# Mutations in a minibinder against acyloxyacyl hydrolase

The target is acyloxyacyl hydrolase from an unclassified Limnohabitans.

Target sequence: MRVSLLANLMFLIPHSRKKKMFDSAAAIAVILGSAWFTAVPEPTAANKETVTFSYMADVHNKEWDLSLTKDKSVIDVSYQSKPTSFYGLRYGASAMLNAQGTYMFGPGVGKTIDVKGLDMTLFIYPSYSSIKGDDRLRSLSGSFNFRTTFDVMYRLNQKTKLGIGLMHISNGGYKEPNHGLEAVRLTWGYDY

Starting binder sequence: QGGSHINFPQFIVIVFLFMKAAKLKDQKDSGEFEKNPEAKKAYKLAKKMLEEQVEDAIEELEEYDDDDSKFGIKALKLMLKIVNS

The two are predicted to dock like this:
């Protein structure tokens, strides 16, 4: 009956591509329902807190330019709690700074799973943004934006891991314009 | 939507479905489906949902001619390749 309730709620959500905010509510509902109906227990990530440091290259307007220049460098740090009893969700916080002096910070929620010995972590940080200079992020129309990170990390030992990932910044469509940013990440993590 | 043209909720859904499908594929490759027939059902569903969301996202991104969209298409195709391998 939980599937029936979720399906009924999804009928109340507009699915037009021109109304992308409503697509997000439906997509979130589908994800939550799918997690509930999967019968395979997934081992949670190690029951440890994590701090991360990431270096990022902005992906924009040129063919896969991953050069790490000072004008395009982005760094962040994060804290991620132990997995909680609620579907293994983790809470945390993250701060980002780029070479132009733009910064973002905020609390977050995410999840980590182990796949073939790799830590896969998705985190969402509703964030305050202070955008400086001619930063590409000025196309975001507000000071409140969502910064989402996805990292795939290899465990170097019991406490340290290293990986690559993606970052996505946008305002979620609540205000126009919403010309966000994607970046490729190199992430170092410490589980304690 | 903004410069990436994949909106925030699409990104989250696709990544969650990828994480789920990749884990289930790992379990399939490890022979764990024989112990748990519900895992086989979950894998088929997660993979079908991921394929649908990825195809929709690629179709939308193909309307644009910029580097963010081209990167997004390559990343989405890689996700499908990983779970279908």
């Amino acid at each position: 009956m939980r599937v029936s309730l979720l399906a009924n709620l999804m009928f109340l959500i507009p699915h037009s591509r021109k109304k992308k905010m409503f697509d997000s509510a439906a997509a979130i509902a589908v994800i939550l329902g799918s997690a509930w109906f999967t019968a395979v227990p997934e081992p949670t990530a190690a029951n440890k807190e994590t701090v991360t440091f990431s270096y990022m290259a902005d992906v924009h307007n040129k063919e896969w330019d991953l050069s790490l220049t000072k004008d395009k460098s982005v760094i962040d740090v994060s804290y991620q709690s132990k997995p909680t009893s609620f579907y293994g969700l983790r809470y945390g916080a993250s701060a980002m700074l780029n070479a132009q002096g733009t910064y973002m910070f905020g609390p977050g929620v995410g999840k980590t799973i182990d796949v073939k010995g790799l830590d896969m972590t998705l985190f969402i940080y509703p964030s305050y943004s202070s955008i400086k200079g001619d930063d590409r992020l000025r196309s975001l129309s507000g000071s409140f934006n969502f910064r989402t990170t996805f990292d795939v990390m290899y465990r170097l030992n019991q406490k340290t891991k290293l990986g690559i990932g993606l970052m996505h910044i946008s305002n979620g469509g609540y205000k126009e314009p919403n010309h966000g940013l994607e970046a490729v990440r190199l992430t170092w993590g410490y589980d304690y | 939507q903004g410069g990436s043209h994949i909106n925030f909720p699409q990104f989250i859904v696709i990544v969650f479905l990828f994480m789920k499908a990749a884990k289930l594929k790992d379990q399939k490759d490890s022979g764990e489906f024989e112990k748990n027939p519900e895992a086989k059902k979950a894998y088929k569903l997660a993979k079908k949902m991921l394929e649908e969301q990825v195809e929709d996202a690629i179709e939308e991104l193909e309307e644009y001619d910029d580097d963010d969209s081209k990167f997004g298409i390559k990343a989405l195709k890689l996700m499908l390749k990983i779970v279908n391998s």

All structures and binding effects described here are computed predictions, not measurements.

1. How does the binder mutation D68Q rate as a change to binding? Prediction: Beneficial, most likely. In helix 3, the aspartate lies against target H60 and forms a salt bridge with R136. Glutamine gives up that bridge but keeps H60, adds target V59 and E182, and hydrogen-bonds to the E182 backbone. A neutral amide probably sits more comfortably beside this acidic residue. The candidate becomes the incumbent, the best design so far and the base for further mutations.

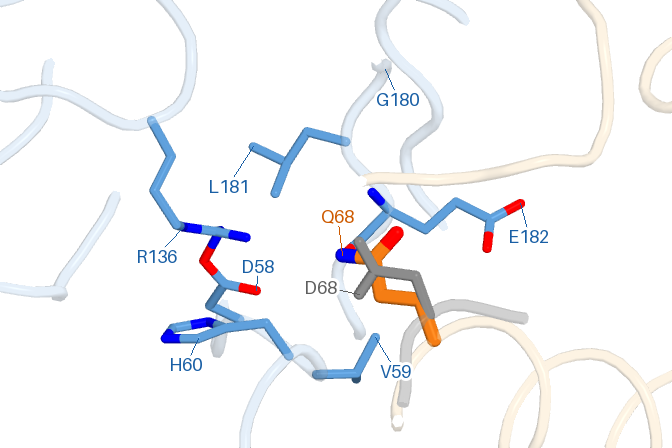
D68Q, with the old side chain in gray, the new one in orange and target residues including V59, H60, R136 and E182 in blue. Dashes in these pictures mark polar contacts in a single prediction; the text goes by what most predictions agree on, which may be fewer bonds.

2. Would V15W/K23Y bind any differently from the incumbent? Prediction: Yes, far more weakly. In helix 1, V15 rests against target L122 and F150, while K23 contacts target V115 and hydrogen-bonds to the D114 backbone. The candidate cannot be placed reliably, so its new contacts are unknown. The larger rings may not fit, but neither mutation can be blamed alone. Both are dropped.

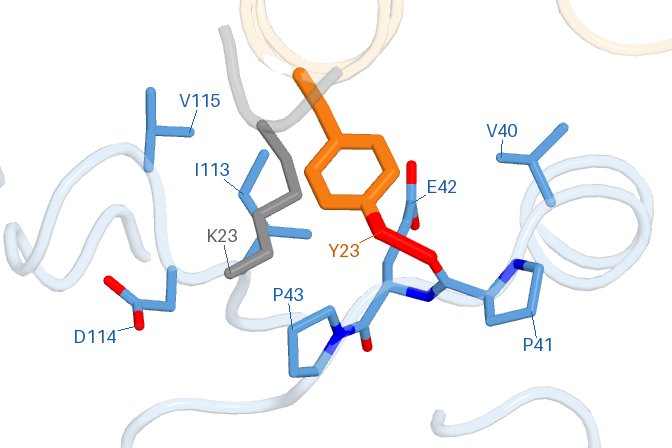
K23Y with target I113, D114, V115 and the stretch from V40 to P43.

3. Is L24E/M49L an improvement over the incumbent for binding? Prediction: No, it is a large step backward. Binder L24 in helix 1 touches target V40, and M49 in helix 2 meets target L6, A7 and M10. A charge in place of leucine could disrupt nonpolar packing, but with paired mutations and no trustworthy model of the complex, the cause stays open. The incumbent stands.

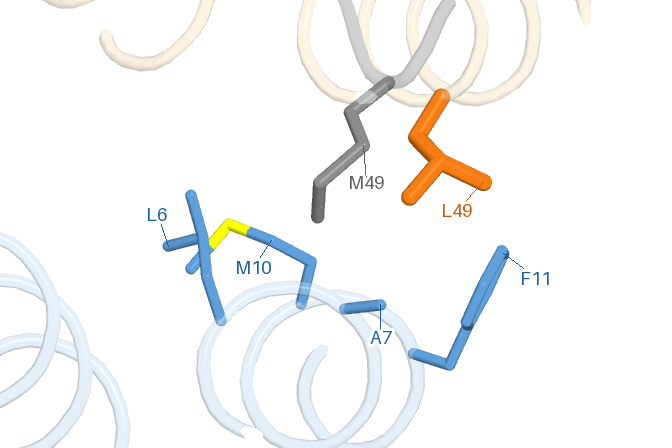
M49L, overlaid on the incumbent's pose, with target L6, A7, M10 and F11.

4. How does F8Q/A42L rate for binding? Prediction: Most likely beneficial. F8 in helix 1 contacts target S24, A27, I124, F146 and G172. Glutamine keeps F146 and G172, adds H168, and hydrogen-bonds to target T148 and the F146 backbone, which suggests that this spot rewards a polar group. In helix 2, position 42 only grazes the target, at A39 before and at V3 and F37 after. This comparison cannot divide the credit, and both mutations carry forward.

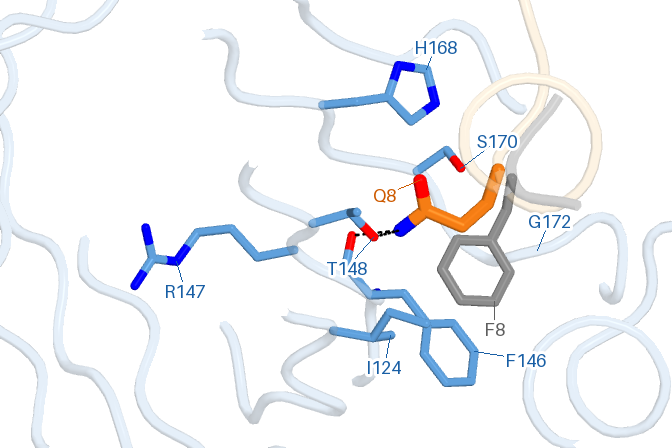
F8Q among target I124, F146, T148, H168 and G172.

5. Would the reversal Q8F change how the incumbent binds? Prediction: Yes, it would bind more weakly. The ring contacts target I124, F146 and G172, and the residue's backbone bonds to target H168 and S170, but the hydrogen bonds to F146 and T148 disappear. The binder also shifts, and its S4 loses hydrogen bonds to target G180 and E182. Since binder L42 is unchanged, this isolates an advantage for glutamine, plausibly its polar anchoring. Q8 stays.

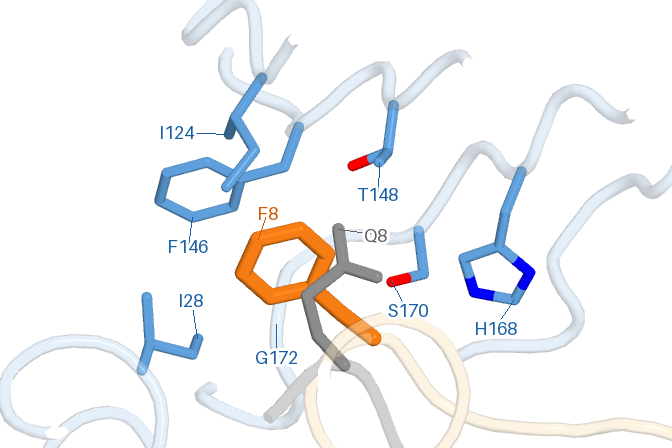
Q8F among target I124, F146, T148, H168 and S170.

6. Does D29V improve on the incumbent's binding? Prediction: No, it is a step backward. D29 in helix 1 forms a salt bridge with target K116, whereas valine finds no lasting partner. The binder moves, picking up contacts with target M21 and V115 while its S4 loses a backbone bond to target G180 and its F71 leaves target V59. The charge pair may help hold the helix in register. D29 is retained.

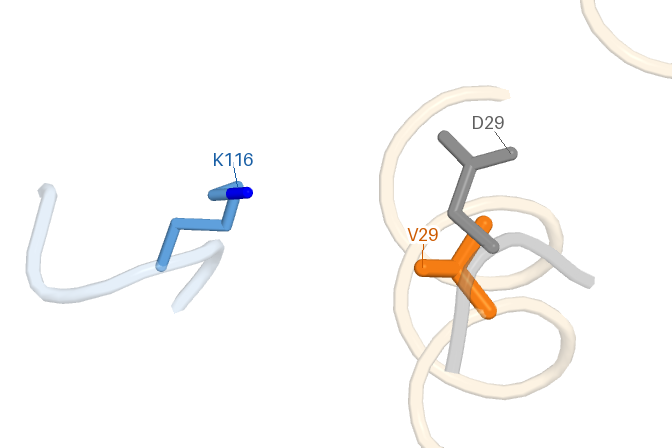
D29V with target K116.

7. How does F11T rate as a change to binding? Prediction: Very harmful, most likely. F11 in helix 1 spans the target strand residues T148, L166 and H168. The much smaller threonine reaches only H168, and binder I6 loses its backbone hydrogen bond to that histidine. A broad nonpolar side chain seems necessary to cover this patch, and the incumbent keeps F11.

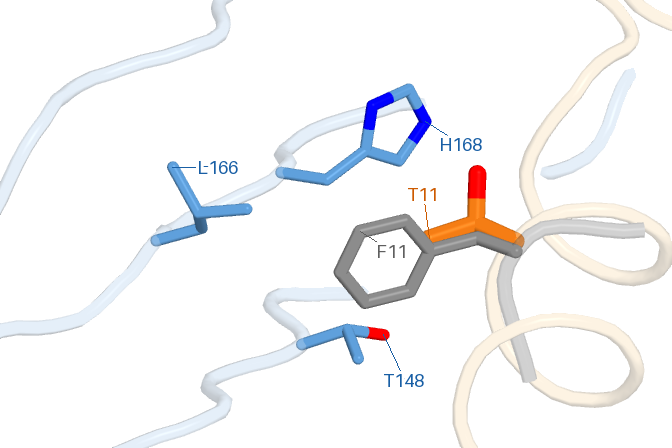
F11T with target T148, L166 and H168.

8. Would K20F bind any differently from the incumbent? Prediction: No, essentially no differently. This helix 1 lysine leans on target F37. Phenylalanine keeps that contact and adds target M10, while binder L42 gains target A7. The extra nonpolar contact brings no clear benefit, so K20 remains.

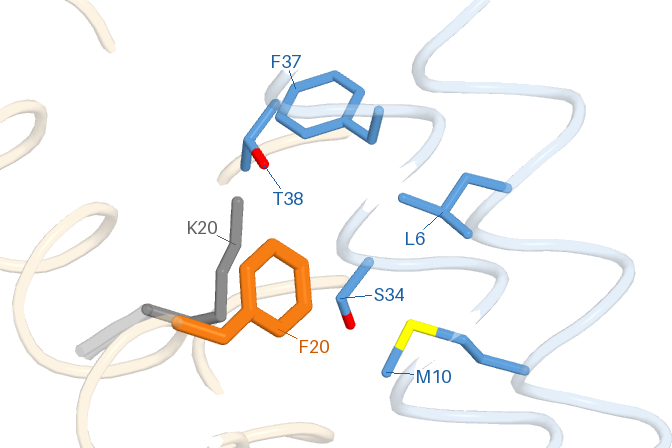
K20F with target M10, S34, F37 and T38.

9. Is F16A a better binder than the incumbent? Prediction: Yes, an improvement. F16 in helix 1 contacts target M10, V30 and S34, whereas alanine merely brushes target L122. Binder G2 gains a backbone hydrogen bond to target R136, while binder P9 and D67 lose target F22 and N61, respectively. Removing bulk may let the helix settle, though the contacts do not clearly explain the gain. A16 joins the incumbent.

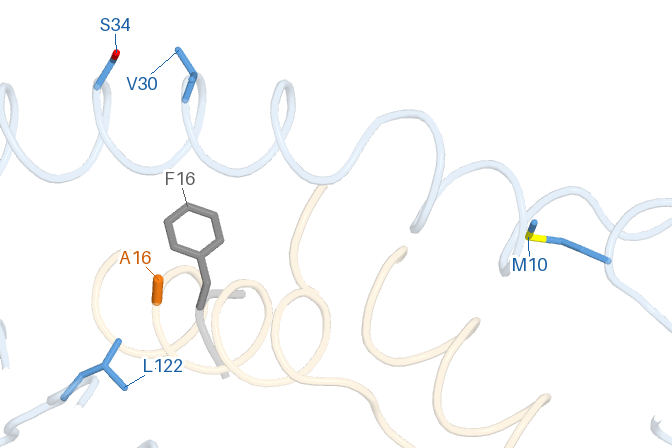
F16A with target M10, V30, S34 and L122.

10. How does D56Y rate for binding? Prediction: Neutral, most likely. D56 in helix 2 forms a salt bridge with target R17, while tyrosine only skims target R17, K18 and K20. That charge pair apparently contributes little, or the ring makes up for its loss. The mutation is not kept.

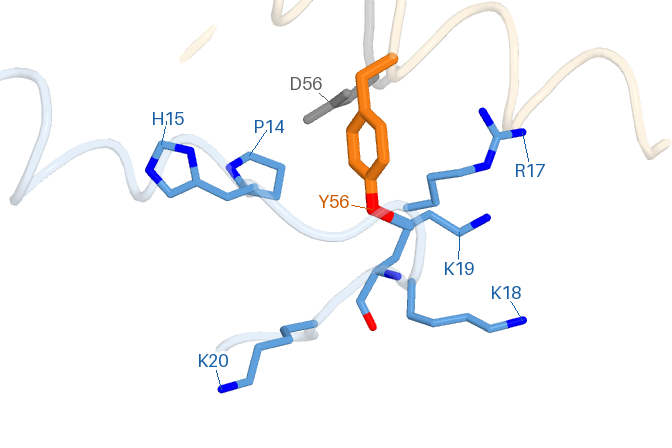
D56Y with target H15, R17, K18 and K20.

11. Would F11Y change how the incumbent binds? Prediction: Yes, it would bind more weakly. Tyrosine preserves phenylalanine's contacts with target T148 and H168 but loses L166. Its hydroxyl may be awkward to accommodate near that leucine, while the retained ring could explain why the penalty is milder than with threonine. F11 stays.

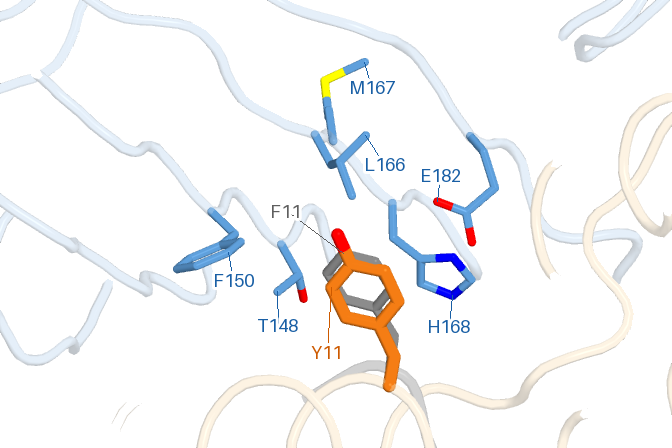
F11Y with target T148, F150, L166, H168 and E182.

12. Is N7V/D29G an improvement in binding over the incumbent? Prediction: No, it is far worse. Binder N7, in the loop before helix 1, has only a glancing contact with target H168, while D29 pairs with target K116. No dependable binding pose emerges for the candidate. Glycine cannot form the salt bridge and may loosen the helix, but a cost from N7V cannot be excluded. Neither is adopted.

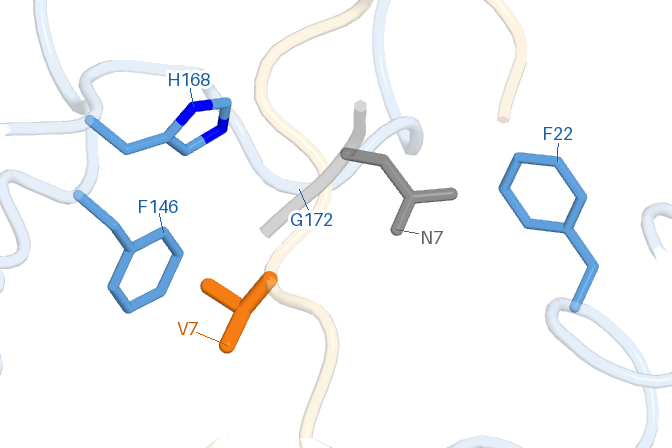
N7V, overlaid on the incumbent's pose, with target F22, F146, H168 and G172.

13. How does K23R rate as a change to binding? Prediction: Most likely neutral. Arginine retains this helix 1 lysine's hydrogen bond to the backbone of target D114, though it loses the contact with V115. Either long, basic hydrogen-bond donor seems adequate, and the incumbent is unchanged.

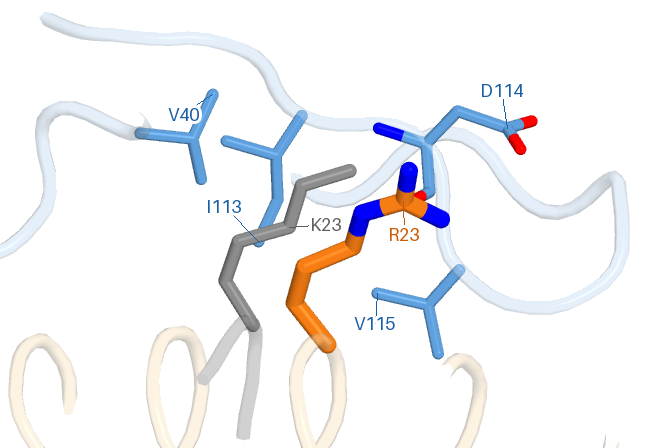
K23R with target V40, I113, D114 and V115.

14. Would Q1M bind any differently from the incumbent? Prediction: No, about the same. At the binder's N-terminus, glutamine just reaches target H179, whereas methionine lies against target H60. Binder M49 gains target F11 and binder D67 gains target H60 and N61, but binder G2 loses its bond to target R136. These changes may cancel out. Q1 remains.

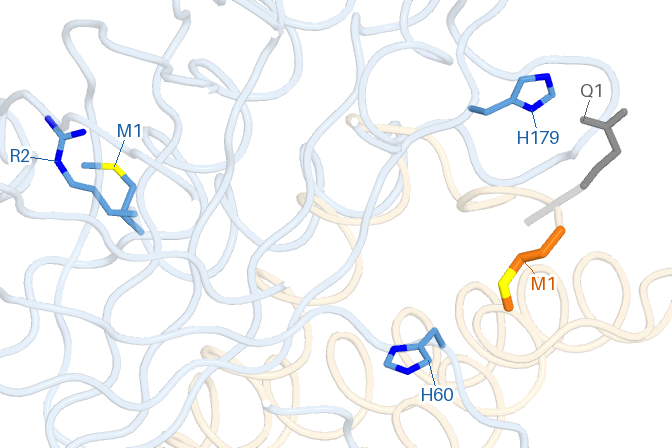
Q1M with target M1, R2, H60 and H179.

15. Does N7K improve on the incumbent's binding? Prediction: No, it is on par. Asparagine and lysine alike only graze target H168 from this loop position, which suggests that the side chain matters little. New contacts from binder D67 to target H60 and binder K74 to target W64 make no clear difference. The incumbent stands.

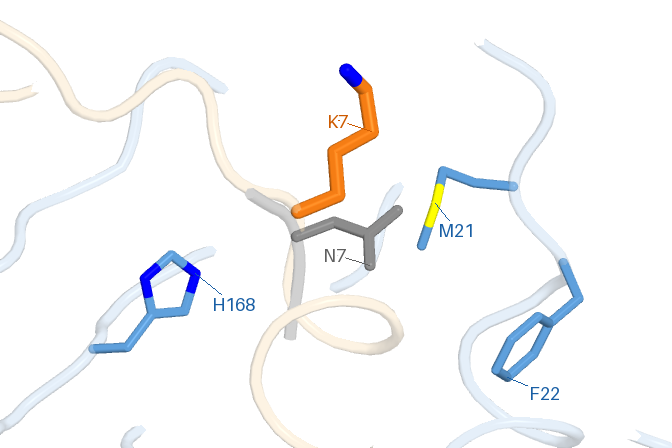
N7K with target M21, F22 and H168.

The best design overall carries F8Q/F16A/A42L/D68Q. It is predicted to bind far better than the starting binder, and its interface is modelled with confidence.

Final binder sequence: QGGSHINQPQFIVIVALFMKAAKLKDQKDSGEFEKNPEAKKLYKLAKKMLEEQVEDAIEELEEYDDDQSKFGIKALKLMLKIVNS

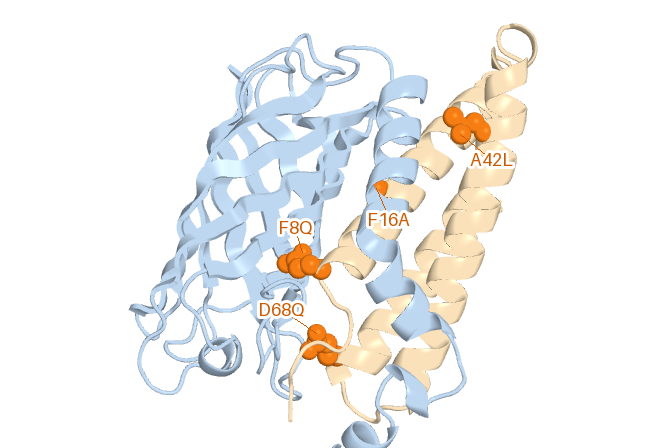
The whole final complex, with the target in pale blue, the binder in pale orange and the side chains that differ from the start as orange spheres.

The predictions favor a binder that lays the nonpolar face of helix 1 across the target's strands. Binder F11 covers target T148, L166 and H168, and is preferred to both threonine and tyrosine. Binder I12, V15, F18 and M19 extend this face over target M120, L122, I124 and F150, although none is tested alone. At position 16, small alanine is favored over phenylalanine.

Around that face, the models favor well-placed polar groups: glutamine at binder position 8 for target T148 and the F146 backbone, glutamine at 68 for target H60 and E182, aspartate at 29 for target K116, and lysine or arginine at 23 for the backbone of target D114. The single mutations at binder positions 1, 7, 20 and 56 leave predicted binding about level. The changes to avoid are shrinking F11 or adding a hydroxyl to it, returning phenylalanine to position 8 or 16, and removing the charge at 29, along with the pairs V15W/K23Y, L24E/M49L and N7V/D29G, whose individual effects remain unresolved.